Q: The target is an ASCH domain-containing protein: MHLLNFQSRFEQLIISGRKPHTIRAKRVDGRDPQPGDVLRLYVGLRSSRARIISQEVCEYVSDIQFLPPLADRVPQVFIGDRLLDESQVEALAYADGFQGWREMVDFIADQYGLPFTGNLIGWIHAPSYVRTQ

The starting design is a 71-residue minibinder: MKKYLQVGDEYDTYEADSVEELKEIVREEFPEEVAALVIEEIDEIEEEGGKFPKPINAKIRNPKSKDDDFN

Modelled complex:
């Protein structure tokens, strides 16, 4: 069973089913989510006002990698060993709760830094840019 | 020797001198219902023979610190 904390702006996107996954750093203890695990999704997990958004079952966990942007090009994003094209990066960003790839990359860069390697953790059927393994 | 517990993301790693102290930190840091779930995880780790080792490059959480939520 895993606890995942979210900004409040993502709550309604999760409830509606638009946001089917999240991008997280790998755990340093190696106890990352696996398919079949229960995920408890929260807003404000560390406050007295912590509230559950939903309880989900993990459907897939894929490696995801963000490389630093090259000049003004869309950055290289890999899921597993597959480089996403620009339309796939946009689809990933929209599904993950952003308005476009620039917002997503800025968010990841601010939160974790670039280059970034982590997990794409999903609780709804895998979209076309994801490999289920 | 020190015991380490990660709750959620990598920078939520807690450090304590004992498993009992880890549980006390969890009760102080999280609402009662969440703390109970984390304590169940601690008990599962102990049942599996885990020793709560220090993670490489862990960002140790200050119990009084609060971080922004994630995507």
């Amino acid at each position: 069973m895993h606890l995942l904390n979210f900004q409040s702006r993502f709550e309604q996107l999760i409830i509606s089913g638009r946001k089917p996954h999240t991008i997280r750093a790998k755990r340093v203890d190696g106890r990352d989510p696996q398919p079949g695990d229960v995920l408890r999704l929260y807003v404000g997990l560390r406050s007295s006002r912590a509230r559950i958004i939903s309880q989900e079952v993990c459907e897939y966990v894929s490696d995801i990698q963000f490389l630093p942007p090259l000049a003004d090009r869309v950055p290289q994003v890999f899921i597993g060993d597959r480089l996403l094209d620009e339309s796939q990066v946009e689809a990933l960003a929209y599904a993950d709760g952003f308005q476009g790839w620039r917002e997503m990359v800025d968010f990841i860069a601010d939160q974790y830094g670039l280059p970034f390697t982590g997990n794409l953790i999903g609780w709804i059927h895998a979209p076309s840019y994801v490999r289920t393994q | 020797m020190k015991k380490y517990l990660q709750v959620g993301d990598e920078y939520d790693t807690y450090e304590a001198d004992s498993v009992e102290e880890l549980k006390e930190i969890v009760r102080e840091e999280f609402p009662e219902e969440v703390a109970a779930l984390v304590i169940e995880e601690i008990d599962e780790i102990e049942e599996e023979g885990g020793k709560f080792p220090k993670p490489i490059n862990a960002k140790i959480r200050n119990p009084k610190s609060k971080d922004d939520d994630f995507n």

What does the site look like?

A: It is rich in arginine. Binder loops meet target R24, R27 and R46, while the binder's second helix lies against target M1, R40, Y42 and L45. All structures and binding changes here are computed, not measured.

Q: I'm tempted to skip Q6E/R61V. Would I miss a better binder?

A: No, predicted binding is about the same. In the binder's loops, E6 adds a hydrogen bond to target D29's backbone but brings like charges together. V61 escapes repulsion from target R46 but loses the packing there. These trades may cancel.

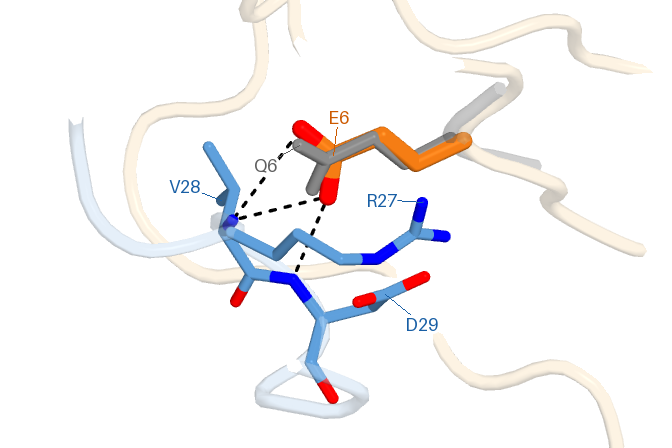
Q6E beside target R27, V28 and D29, with the old side chain gray, the new one orange and target residues blue. In every panel, a dashed line is a polar contact in that particular model; only those that persist from model to model count as bonds in the text.

Q: Would A58I/N71D bind better or worse than the start?

A: Neither, as modelled. Binder loop position 58 has no stable contact either way. At the binder's tail, D71 gains salt bridges to target K19 and R24, perhaps offset by nearby target D96.

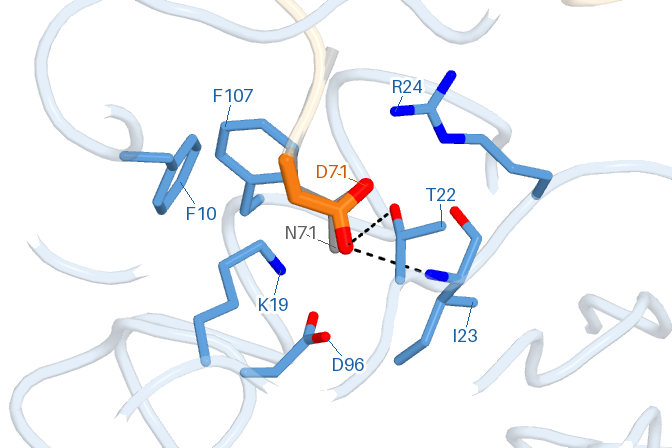
N71D among target residues including K19, R24 and D96.

Q: Does D69L/N71V gain affinity?

A: No, predicted affinity is essentially unchanged. Binder L69 trades contacts with target N5, F6 and Q7 for a backbone hydrogen bond to Q111. Binder V71 adds packing against target F98 but loses the bond to D96.

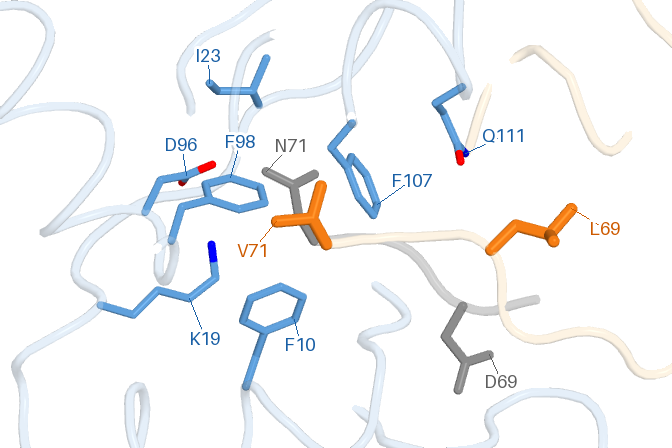
D69L/N71V with target residues including F10, F98, F107 and Q111.

Q: Suppose P31L is introduced. Is binding predicted to drop?

A: No, it should stay level. Proline and leucine both rest against target A50 from this loop.

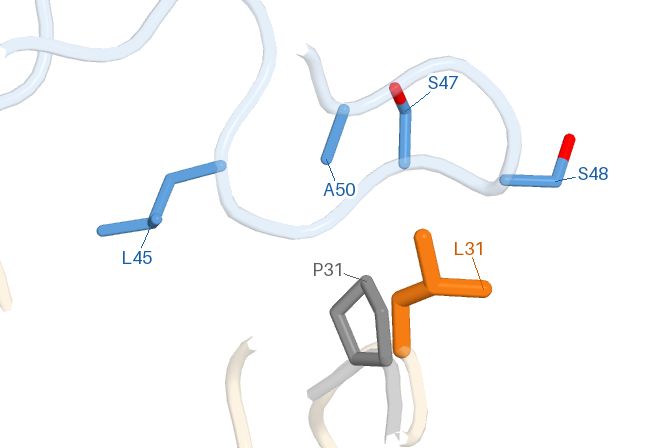
P31L near target L45, S47, S48 and A50.

Q: What's the effect of E29D?

A: Neutral, by prediction. Either acid in the binder's first helix only grazes target R46. That arginine gains a hydrogen bond from binder V7's backbone and loses its salt bridge with binder D12. The start remains the current lead.

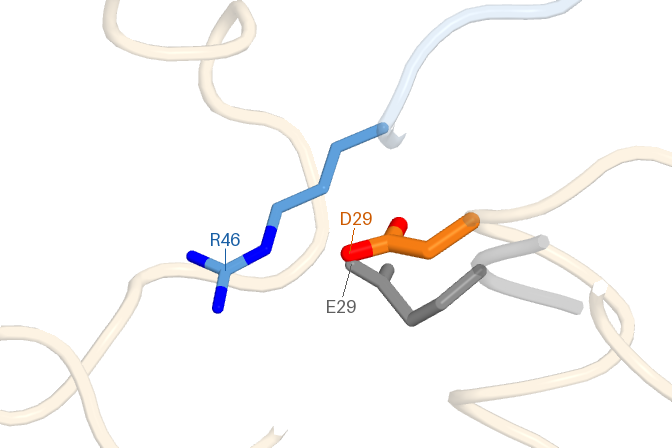
E29D near target R46.

Q: Any binding penalty from G8T/L37D?

A: None; it's a predicted bonus, and this becomes the current lead. On the second helix, D37 keeps leucine's packing against target M1 and R40, and adds contact with L3, a salt bridge to R40 and a hydrogen bond to Y42. Binder loop residue T8 trades a backbone bond to target R27 for packing against L3. The binder also shifts, and this step alone cannot divide the credit.

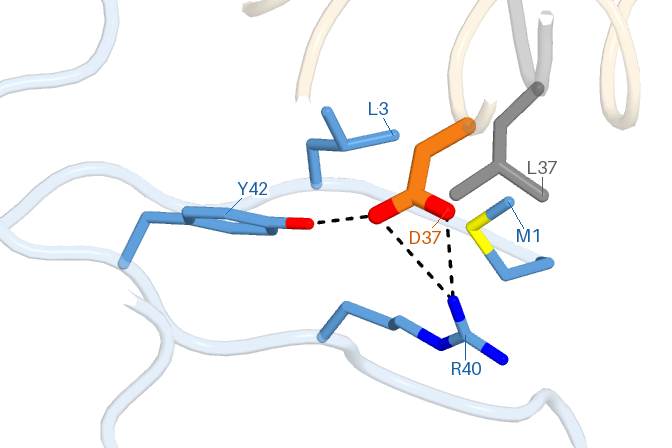
L37D with target M1, L3, R40 and Y42.

Q: Would leaving out T13V mean missing a better binder?

A: Yes, it's predicted to bind better, so it joins the current lead. Valine replaces a hydroxyl with a methyl in a binder loop, but both residues merely brush target V28. The contacts don't explain the gain.

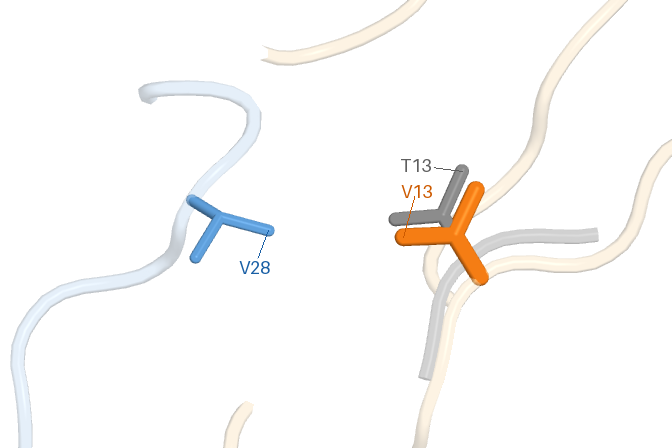
T13V near target V28.

Q: Would D37M bind better or worse than the current lead?

A: Worse, as modelled. Methionine still lies against target M1 and R40, but the salt bridge, the Y42 hydrogen bond and the L3 contact go, and the binder shifts. Hydrophobic packing seems a poor substitute for the carboxylate.

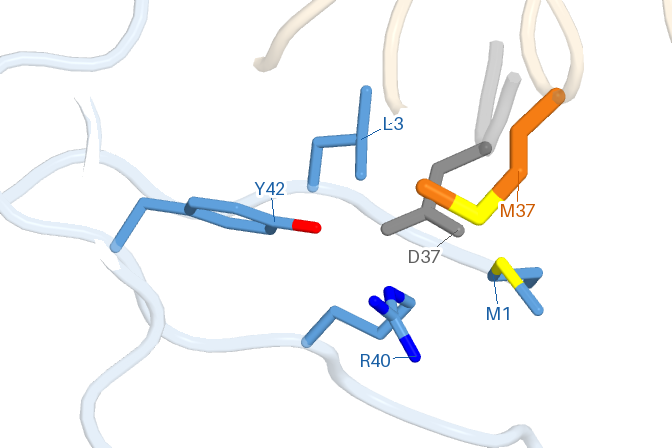
D37M with target M1, L3, R40 and Y42.

Q: Is P55F a gain-of-affinity mutation?

A: No, predicted affinity falls sharply. The binder's loop proline sits against target V28 and D29, whereas phenylalanine hardly reaches V28. Proline's compact, rigid ring may hold the loop in a shape that fits.

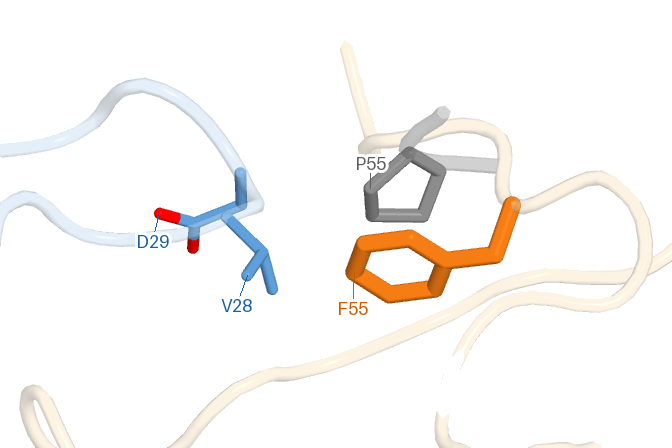
P55F near target V28 and D29.

Q: With D37Q, is binding predicted to drop?

A: Yes, it is. Glutamine hydrogen-bonds to target R40 and Y42 but loses the salt bridge and L3 contact, and binder E40 and E44 let go of target M1. Together with methionine's result, this suggests that aspartate's charge, and perhaps its shorter reach, matter.

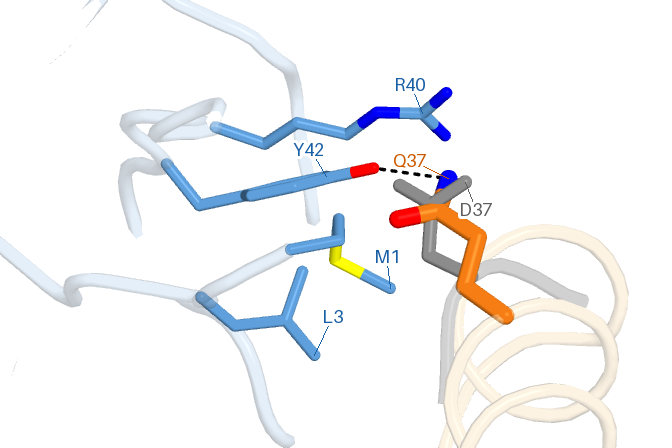
D37Q with target M1, L3, R40 and Y42.

Q: What does E41I do to binding?

A: Positive, by prediction, and it enters the current lead. Glutamate on the second helix only skims target M1, H2 and L3. Isoleucine packs against M1 and L3, probably a better match for those nonpolar side chains.

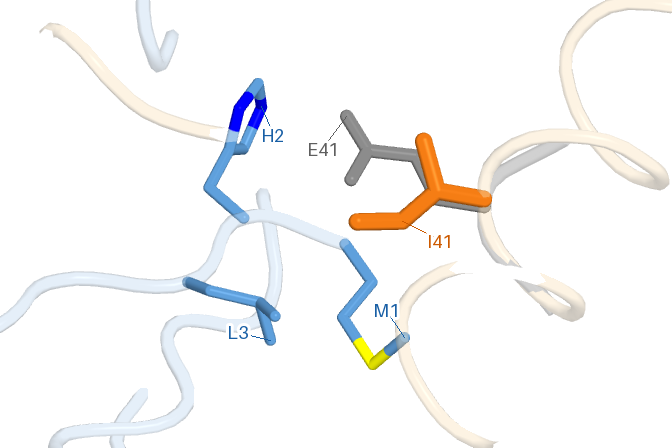
E41I beside target M1, H2 and L3.

Q: Any penalty from V7D/E44I?

A: Yes, a large predicted one. Binder loop position 7 goes from grazing target R27 to a salt bridge with R46. However, I44 on the second helix loses glutamate's hydrogen bond to target M1's backbone, and binder D9 stops packing against target R24. Either mutation, or both, could be responsible.

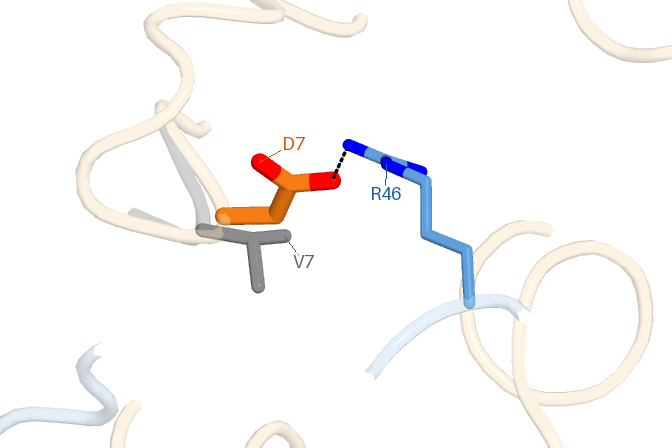
V7D beside target R46.

Q: If I drop P55K, do I miss a better binder?

A: No, drop it; predicted binding declines. Lysine loses proline's contacts with target V28 and D29. Binder P53 and I56 pick them up, apparently without making good the loss.

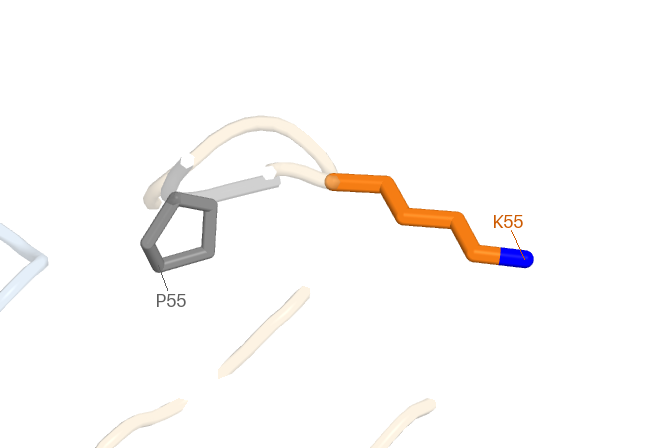
P55K, with the old binder laid onto the new pose and no target residue close enough to draw.

Q: Would I56K bind better or worse than the current lead?

A: About the same, as modelled. Either side chain at this loop position only brushes target V28, which may be why a charge is tolerated.

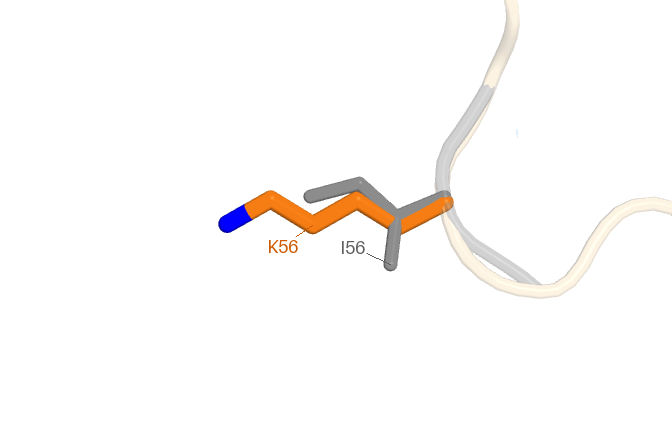
I56K, with no target residue close enough to draw.

Q: Does I56V raise affinity?

A: No, computed affinity holds level. The smaller valine has the same marginal contact with target V28. The current lead keeps I56.

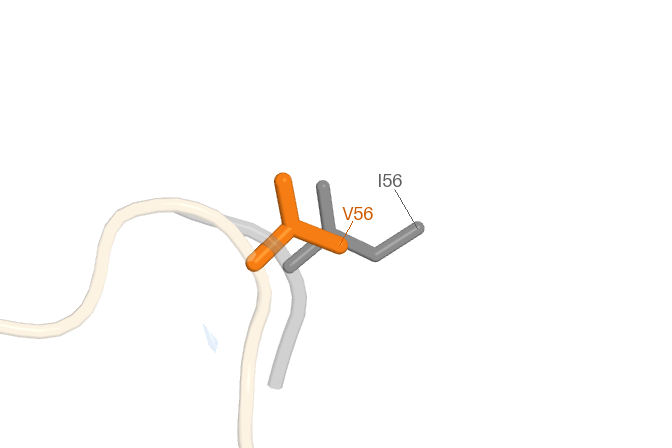
I56V, with no target residue near enough to show.

Q: Assume V34L is introduced. Is binding predicted to drop?

A: Yes, a drop is expected. Both residues pack from the second helix against target Y42 and L45, while target R46 exchanges binder F30 for F70. Leucine's extra bulk may fit less well, though the contacts don't settle it.

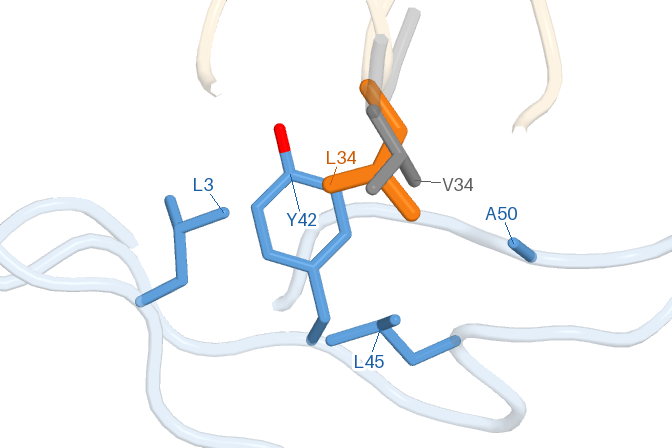
V34L among target L3, Y42, L45 and A50.

Q: What's the effect of V34I/P55V?

A: Strongly negative, by prediction. Binder I34 keeps target Y42 and L45 and adds A50, but V55 loses proline's packing, scarcely meeting target V28, and the binder shifts. The other proline replacements make position 55 a suspect, but V34I is never tested alone.

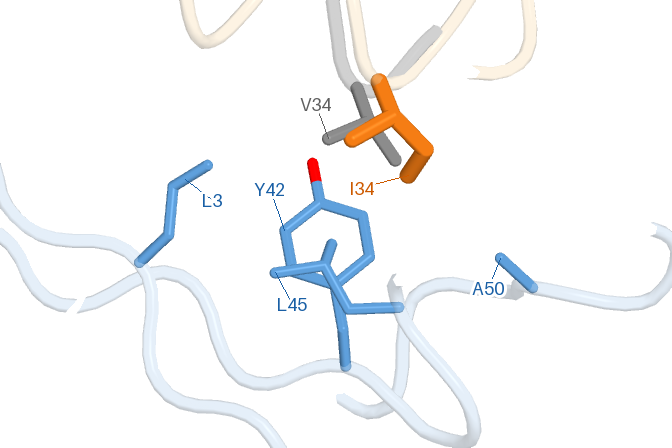
V34I among target L3, Y42, L45 and A50.

Q: Does Q6N carry a binding penalty?

A: Yes, a predicted penalty. Asparagine hydrogen-bonds to target R27 but loses glutamine's bonds to the backbone of target V28 and D29. Length probably matters, since the equally long glutamate makes those bonds in Q6E/R61V, and asparagine is a carbon shorter than both.

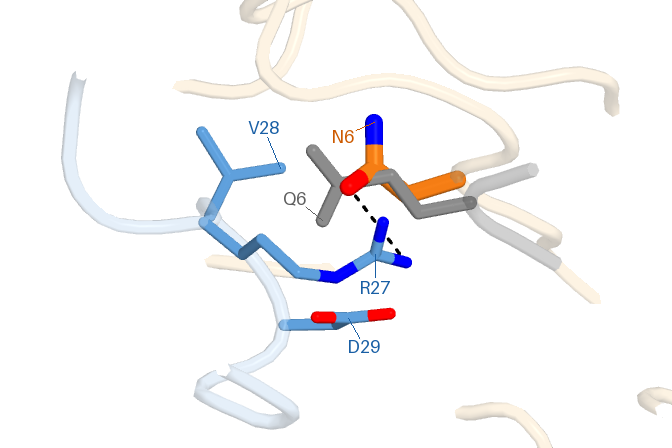
Q6N beside target R27, V28 and D29.

Q: Which design comes out best?

A: The one carrying G8T/T13V/L37D/E41I, predicted to bind far better than the start, with a confidently modelled interface: MKKYLQVTDEYDVYEADSVEELKEIVREEFPEEVAADVIEIIDEIEEEGGKFPKPINAKIRNPKSKDDDFN

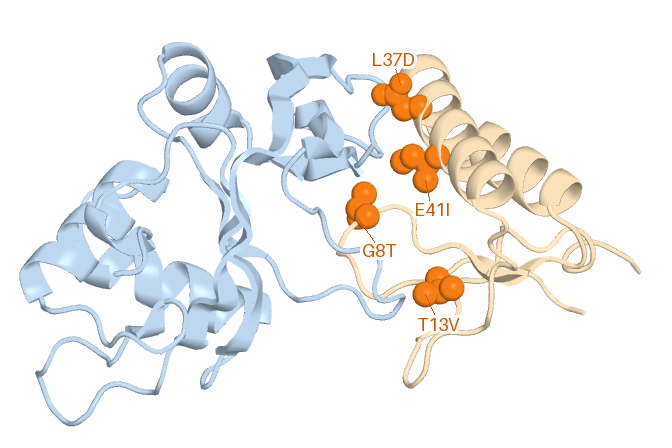
The final complex, with the target pale blue, the binder pale orange and side chains that differ from the start as orange spheres.

Q: So what does this target want from a binder?

A: On the binder's second helix, the predictions favor aspartate at 37 for target R40 and Y42, a hydrophobic isoleucine at 41 for target M1 and L3, and a compact valine at 34 against target Y42 and L45. In the binder's loops, they favor proline at 55 and glutamine's reach at 6, both facing target V28 and D29. Valine at 13 helps for unclear reasons, and T8's own contribution is unknown. Around these, binder D9, E10 and E48 pair with target R24, R46 and R31, respectively.

The predictions argue against removing the charge at 37, enlarging 34, shortening 6, replacing P55 or combining V7D with E44I. The mutations tried at binder positions 29, 31 and 56 and in the tail make little predicted difference, even where they add contacts.